Substitutions in a nanobody against Peptidase M15A

The target is Peptidase M15A, C-terminal, possibly a single domain of the protein.

Target sequence: MTPHFSLAELTTTDHREFDNTPPPEVLPNLMRMALLMEQVRSLLGQPIFVTSGYRSKQVNDAVGSKDTSQHRLGCAVDFKCARLTPDQIVKRIKASDFAFDQLIREFDSWTHISVPSSQGVAPRRQTLIIDRAGARPFV

Starting nanobody, numbered sequentially like the target: QVQLQESGGGLVQAGGSLRLSCAASGSDFSGAGMGWYRQAPGKQREFVAISYRTYTEEAGSVKGRFTISRDNAKNTVYLQMNSLEPEDTAVYYCNVTTILNDYWGQGTQVTVSA

This is the structural model for those sequences.
Amino acid sequence: MTPHFSLAELTTTDHREFDNTPPPEVLPNLMRMALLMEQVRSLLGQPIFVTSGYRSKQVNDAVGSKDTSQHRLGCAVDFKCARLTPDQIVKRIKASDFAFDQLIREFDSWTHISVPSSQGVAPRRQTLIIDRAGARPFV
Amino acid sequence: QVQLQESGGGLVQAGGSLRLSCAASGSDFSGAGMGWYRQAPGKQREFVAISYRTYTEEAGSVKGRFTISRDNAKNTVYLQMNSLEPEDTAVYYCNVTTILNDYWGQGTQVTVSA
């Protein structure tokens, strides 16, 4: 897709029993995510480990996520960095002008970043924390 | 407003060559991905090639035969198609992708006769 983000990376899953091949209409969305992730990688100055990208319906159901998840359309990426916590990652990206839709610290374990699933929709730049207590703003 | 103008398609015999062009207007595309997809009758649209800054990638099925290139001064992406085979017969679509939007050309027919 881009120098640092392959199609294989953006379709990675722990649920290899299911086909996670993106349909053709998802490929442009994965390119949009790859472009955003190149900006993120440049900002953070280190390798990014993608843990989830596009999710087929079966993969998405297996992880317990809703059908409305932005991962379903290839519009979201979950990732980690070896030398930064999710809190540090969210703080740095929040301080940027990057055109993300959602930016989430999840269970203090990974970072979720997305772009809008629909064309022509302005990115929200919404920052959240999600954990066992539910969802709340990242301040 | 973004507009894409494709050219260079047509009919060619197997083993021949064609060069597709896609000129984009209406924005600065220096940070965009510009590339090509194709759709054969009765098949799904598939990725062919992408150019992003100095990075290029061609699909495995066309690697070594097709080469993508880009002229940022003209906002134009090219697909050089060599050693064409009948299975390359498809409508070829230009695509321009930014973080927030993707844009599609109308498509140009490529037909490779045996």

All structures and binding effects described here are computed by a model, not measured.

The first candidate makes Y52→F and E57→I in CDR2 of the starting template. Y52 rests against target T2, P3 and L35, while E57 hydrogen-bonds to the backbone of target M1. Predicted binding is essentially unchanged, so the template stays. F52 adds target E38, and I57 lies against M1 and T2, perhaps offsetting the lost hydrogen bond.

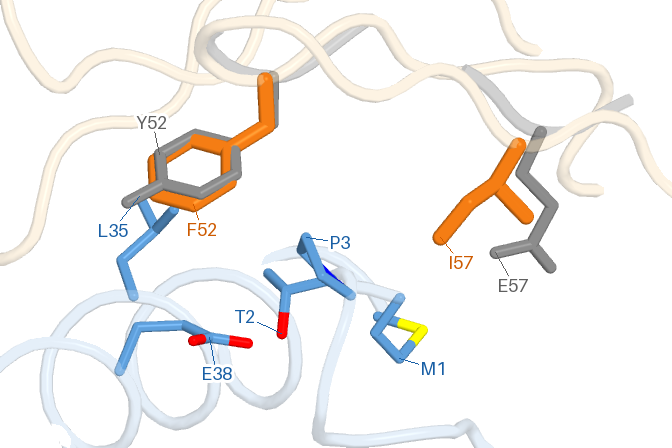
Y52→F and E57→I near target M1, T2, P3, L35 and E38, with old side chains gray, new ones orange and target residues blue. Dashes in these pictures mark polar contacts in a single prediction; the text goes by what most predictions agree on, which may be fewer bonds.

In CDR3, T97→L and I99→W enlarge two side chains. T97 touches target M31 and R32; I99 meets target L35 and L36 and hydrogen-bonds to R32 through its backbone. The candidate comes out far behind in the prediction, and the model cannot place it reliably. Crowding against the target helix is plausible, though either substitution could be responsible.

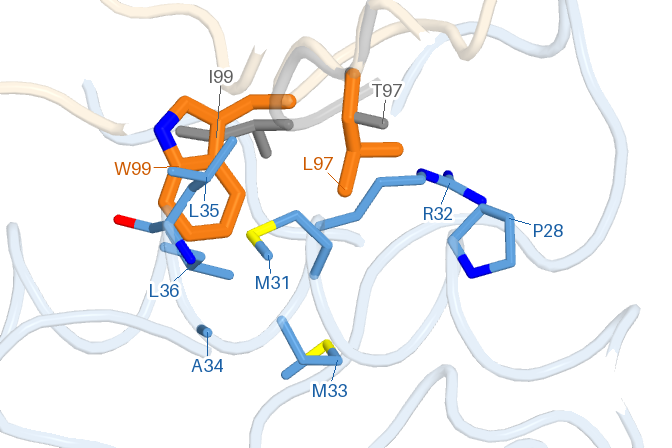
T97→L and I99→W overlaid on the template's pose, near target M31, R32, L35 and L36.

Y55→R replaces a CDR2 ring lying against target T2 and P3, while I99→S changes the residue beside target L35 and L36. Predicted binding is sharply reduced, with no dependable binding position. Both substitutions trade nonpolar surface for polar groups, which may suit these patches poorly.

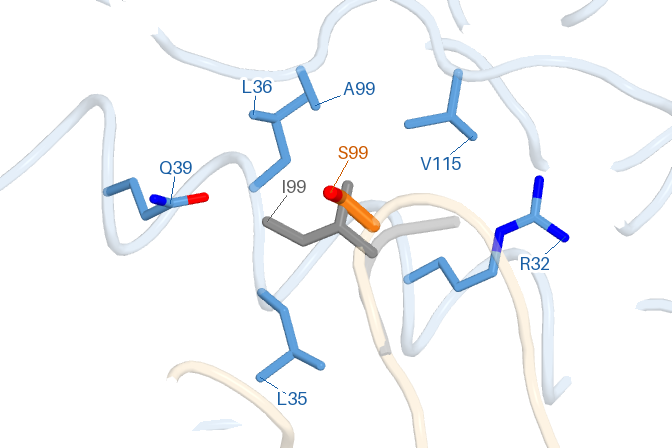
I99→S near target R32, L35 and L36.

Next come G33→D, at a CDR1 glycine that grazes target L35, and Y52→V, at the ring covering target T2, P3 and L35. The pair scores far below the template, and its placement is uncertain. Aspartate may bring charge too close to the leucine, or valine may be too short to replace the ring.

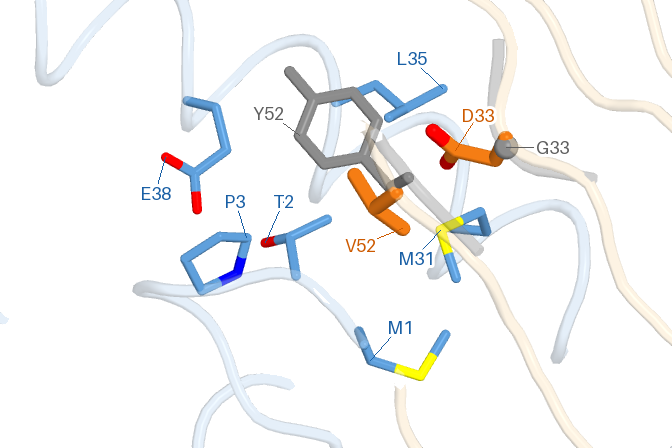
G33→D and Y52→V overlaid on the template's pose, near target T2, P3, M31 and L35.

E58→Y alters a CDR2 residue that makes no consistent contact with the target. The prediction hardly moves, and the template is kept. Y58 also stays clear of the target. A hydrogen bond appears between binder N101 and the backbone of target G120, without evident benefit.

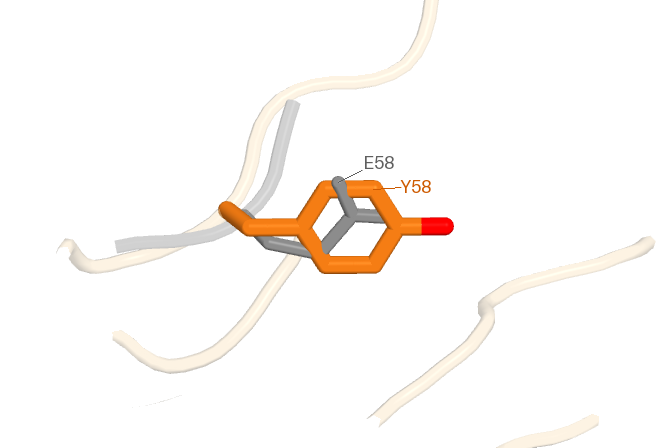
E58→Y, with no target residue close enough to draw.

I99→D is paired with D102→L. In CDR3, I99 sits against target L35 and L36, while D102 touches target P28 and hydrogen-bonds to Q119 through backbone and side chain. By the model, this candidate is much less likely to bind, and no trustworthy arrangement emerges. Burying a carboxylate against leucines would be costly, although L102 may contribute.

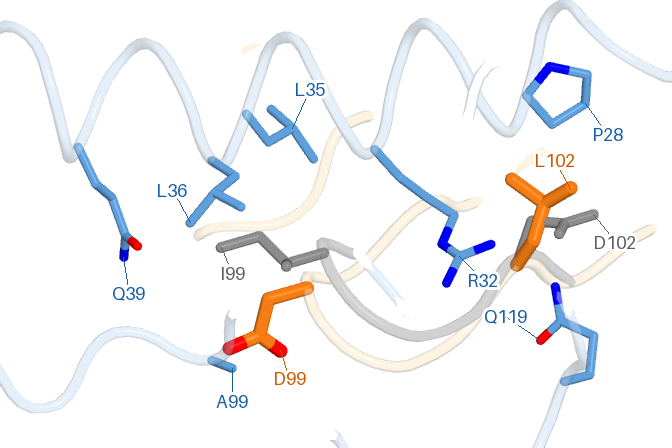
I99→D and D102→L overlaid on the template's pose, near target P28, R32, L35, L36 and Q119.

Another candidate combines I99→Y, beside the same target leucines, with N101→E, at a CDR3 residue that only brushes target R32, Q119 and G120. It falls far behind in the prediction and yields no credible complex. Tyrosine may be too bulky, but the added charge cannot be ruled out.

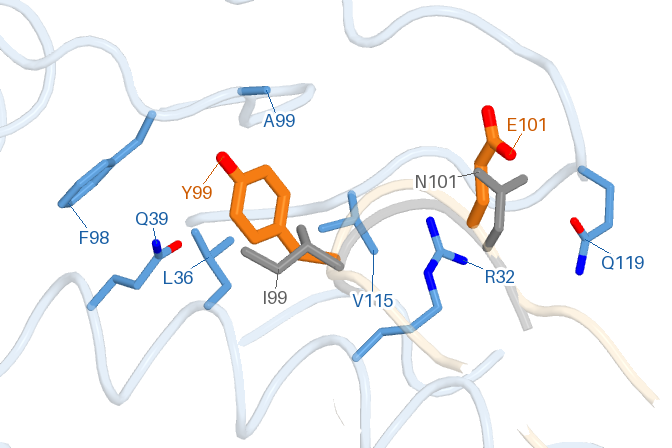
I99→Y and N101→E near target R32, L36, Q39 and Q119.

G33→A adds a methyl group at the edge of target L35, and Y55→H changes the ring against target T2 and P3. Predicted binding is improved, and this becomes the template. A33 now contacts target M31 and L35, H55 keeps the tyrosine's partners, and binder N101 bonds to the G120 backbone. Alanine plausibly fills a small hydrophobic gap, though the gain belongs to the pair.

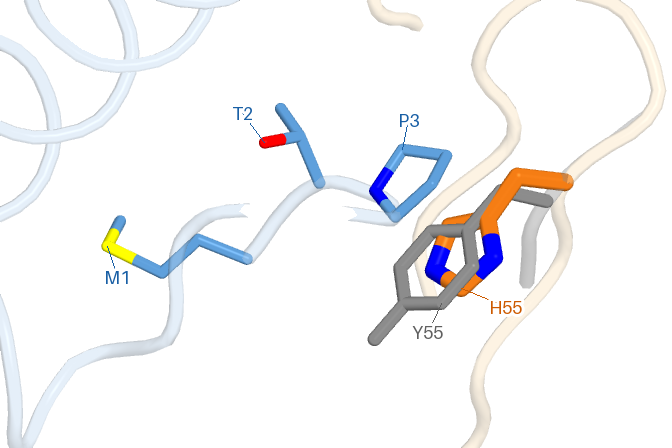
Y55→H near target M1, T2 and P3.

G31→N changes a CDR1 residue with no lasting target contact, and D102→S shortens the one touching target P28 and Q119. The candidate scores above the template, so both are carried forward. N31 remains away from the target, and S102 retains only the backbone bond to Q119. The contacts do not explain the gain; removing charge or altering loop shape might matter.

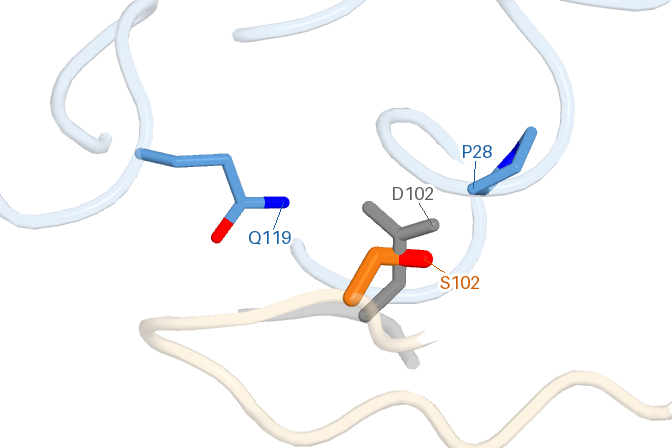
D102→S near target P28 and Q119.

I99→L is made alone. In this template, I99 touches target L35, L36 and Q39 and bonds to R32. The substitution is expected to hurt and is dropped. L99 keeps the bond and L36 but exchanges L35 and Q39 for target A99, which binder L100 stops touching. Because leucine and isoleucine are isomers, shape appears to matter here beyond hydrophobicity.

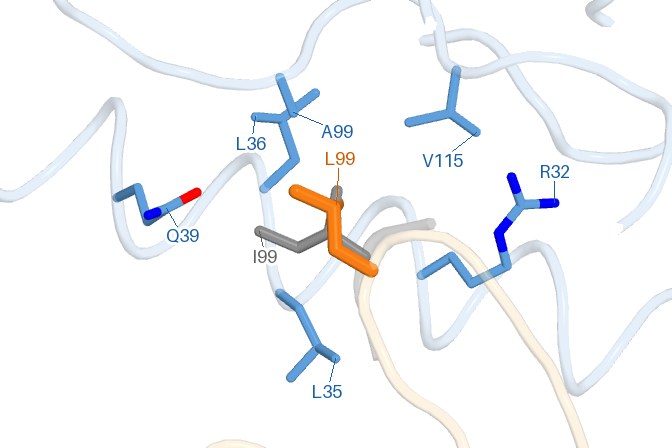
I99→L near target R32, L35, L36, Q39 and A99.

I99→K changes that same helix contact, alongside S102→Q at the residue whose backbone bonds to target Q119. Predicted binding is greatly reduced, and the model settles on no reliable placement. Lysine would bring positive charge near the target's leucines and R32, a likely penalty, though Q102 is not tested separately.

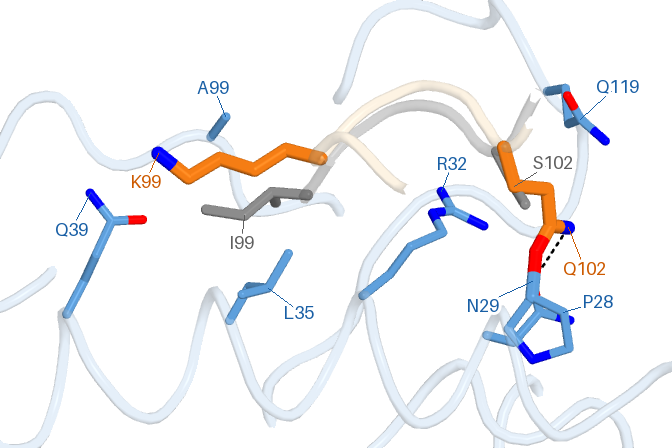
I99→K and S102→Q near target P28, R32, L35 and Q119.

N101→S trims a side chain in glancing contact with target R32, Q119 and G120. It scores level with the template, which stays. Serine skims the same residues, suggesting that the asparagine side chain contributes little.

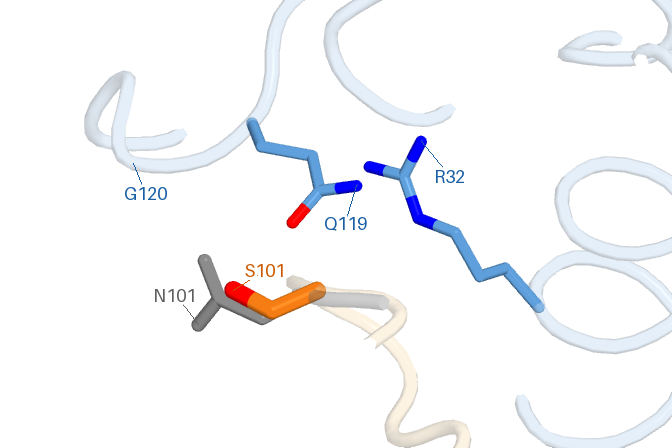
N101→S near target R32, Q119 and G120.

I99→M and L100→I change CDR3 neighbors. I99 meets target L35, L36 and Q39, L100 meets target A99 and P123, and both backbones bond to R32. The candidate comes out far behind in the prediction. M99 preserves its contacts, whereas I100 keeps only the hydrogen bond. Branching nearer the backbone may pull I100 away from the target, but methionine could also fit less well.

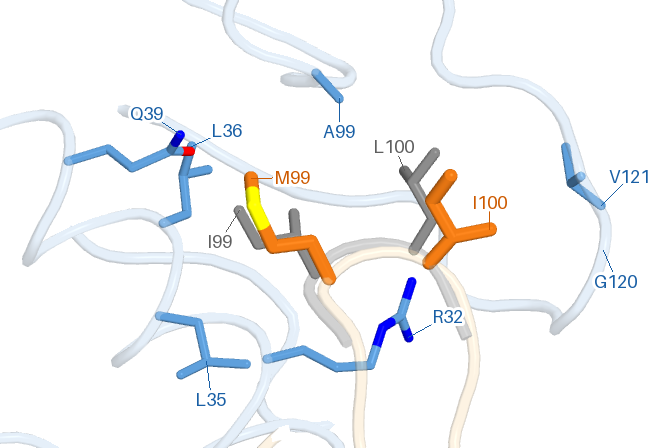
I99→M and L100→I near target R32, L35, L36, Q39 and A99.

T97→V swaps a hydroxyl for a methyl group beside target M31 and R32. The model finds this candidate more likely to bind, and it becomes the template. V97 keeps both contacts and adds target P28. With no other substitution present, the gain is valine's, probably because it offers a more hydrophobic surface at nearly the same size.

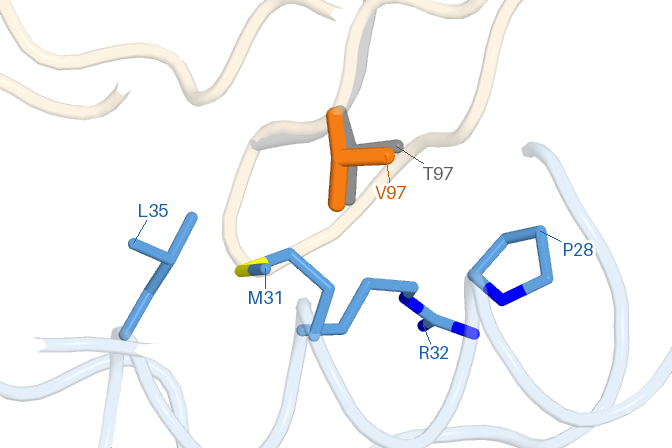
T97→V near target P28, M31, R32 and L35.

Y52→H changes the ring against target T2, P3 and L35, while N101→Y enlarges the residue skimming target R32, Q119 and G120. Together they are expected to hurt, and neither is kept. H52 retains only L35, Y101 leans on G120, and binder L100 loses its backbone bond to R32. Reduced coverage of the target's N-terminus is one possible cause.

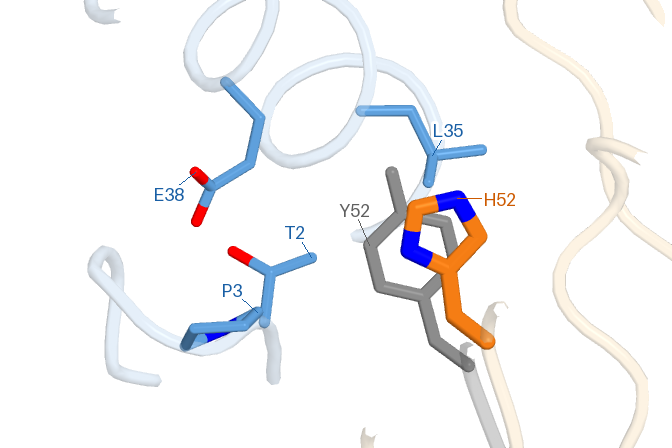
Y52→H near target T2, P3, L35 and E38.

Y52→F removes the hydroxyl from that ring, and S102→N lengthens the residue bonded to target Q119. This candidate comes out ahead in the prediction and becomes the template. F52 keeps target T2, P3 and L35, while N102 holds the backbone bond and regains P28. Binder L100 again loses its bond to R32, so that bond seems dispensable. Restoring P28 contact without charge may help, but neither substitution is isolated.

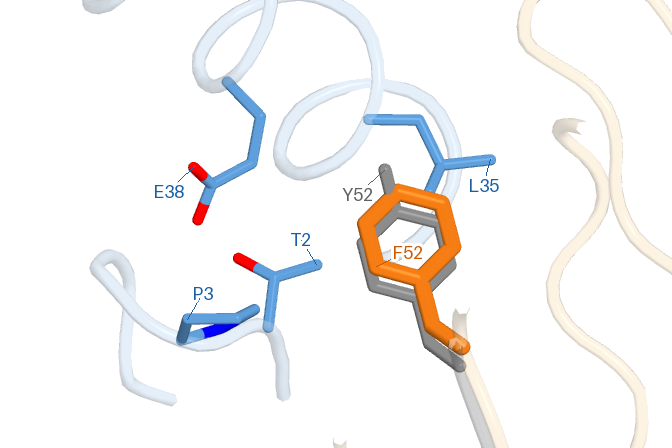
Y52→F near target T2, P3, L35 and E38.

L100→Q puts an amide where leucine touches target A99 and P123. Predicted binding is about the same, and the template stands. Q100 keeps both contacts, and binder I99 picks up target Q39. Reach may matter more than hydrophobicity at this position.

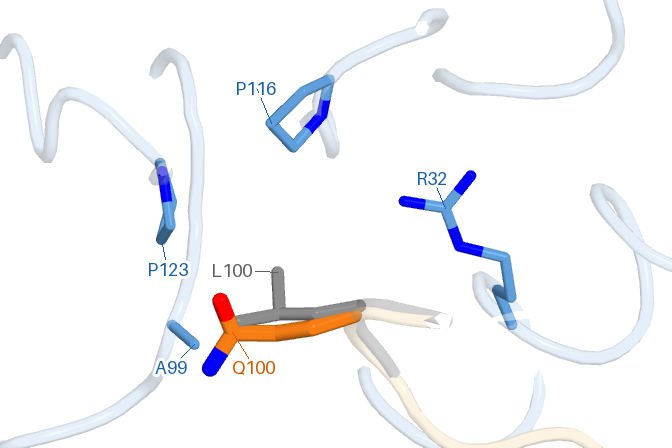
L100→Q near target R32, A99, P116 and P123.

The best design carries G31→N, G33→A, Y52→F, Y55→H, T97→V and D102→N. It scores far above the starting nanobody, with a confidently predicted interface.

Final sequence: QVQLQESGGGLVQAGGSLRLSCAASGSDFSNAAMGWYRQAPGKQREFVAISFRTHTEEAGSVKGRFTISRDNAKNTVYLQMNSLEPEDTAVYYCNVVTILNNYWGQGTQVTVSA

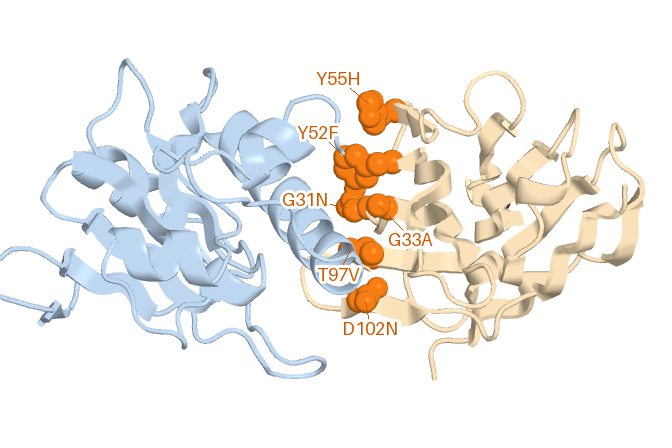
The final complex, with the target pale blue, the binder pale orange and side chains that differ from the start as orange spheres.

The predictions favor closely fitting nonpolar side chains along the target helix bearing P28, M31, L35 and L36: alanine at binder position 33, valine at 97 and isoleucine at 99, whose backbone bonds to target R32. Binder Y37, Q44, I50 and W104, never varied, extend the interface over target P24, L27, P28 and M31. Near the target's N-terminus, the model favors phenylalanine or tyrosine at 52 and accepts histidine at 55. Position 100 takes leucine or glutamine to reach target A99 and P123, while the better-scoring designs have a small neutral residue at 102 whose backbone bonds to Q119. Positions 58 and 101 tolerate the single substitutions tried.

Above all, the predictions argue against replacing I99: every candidate that does so falls behind, although only leucine is tested alone. Charge at 33 or 55, leucine at 97, smaller residues at 52 and isoleucine at 100 also warrant caution, with the caveat that each appears only alongside another substitution.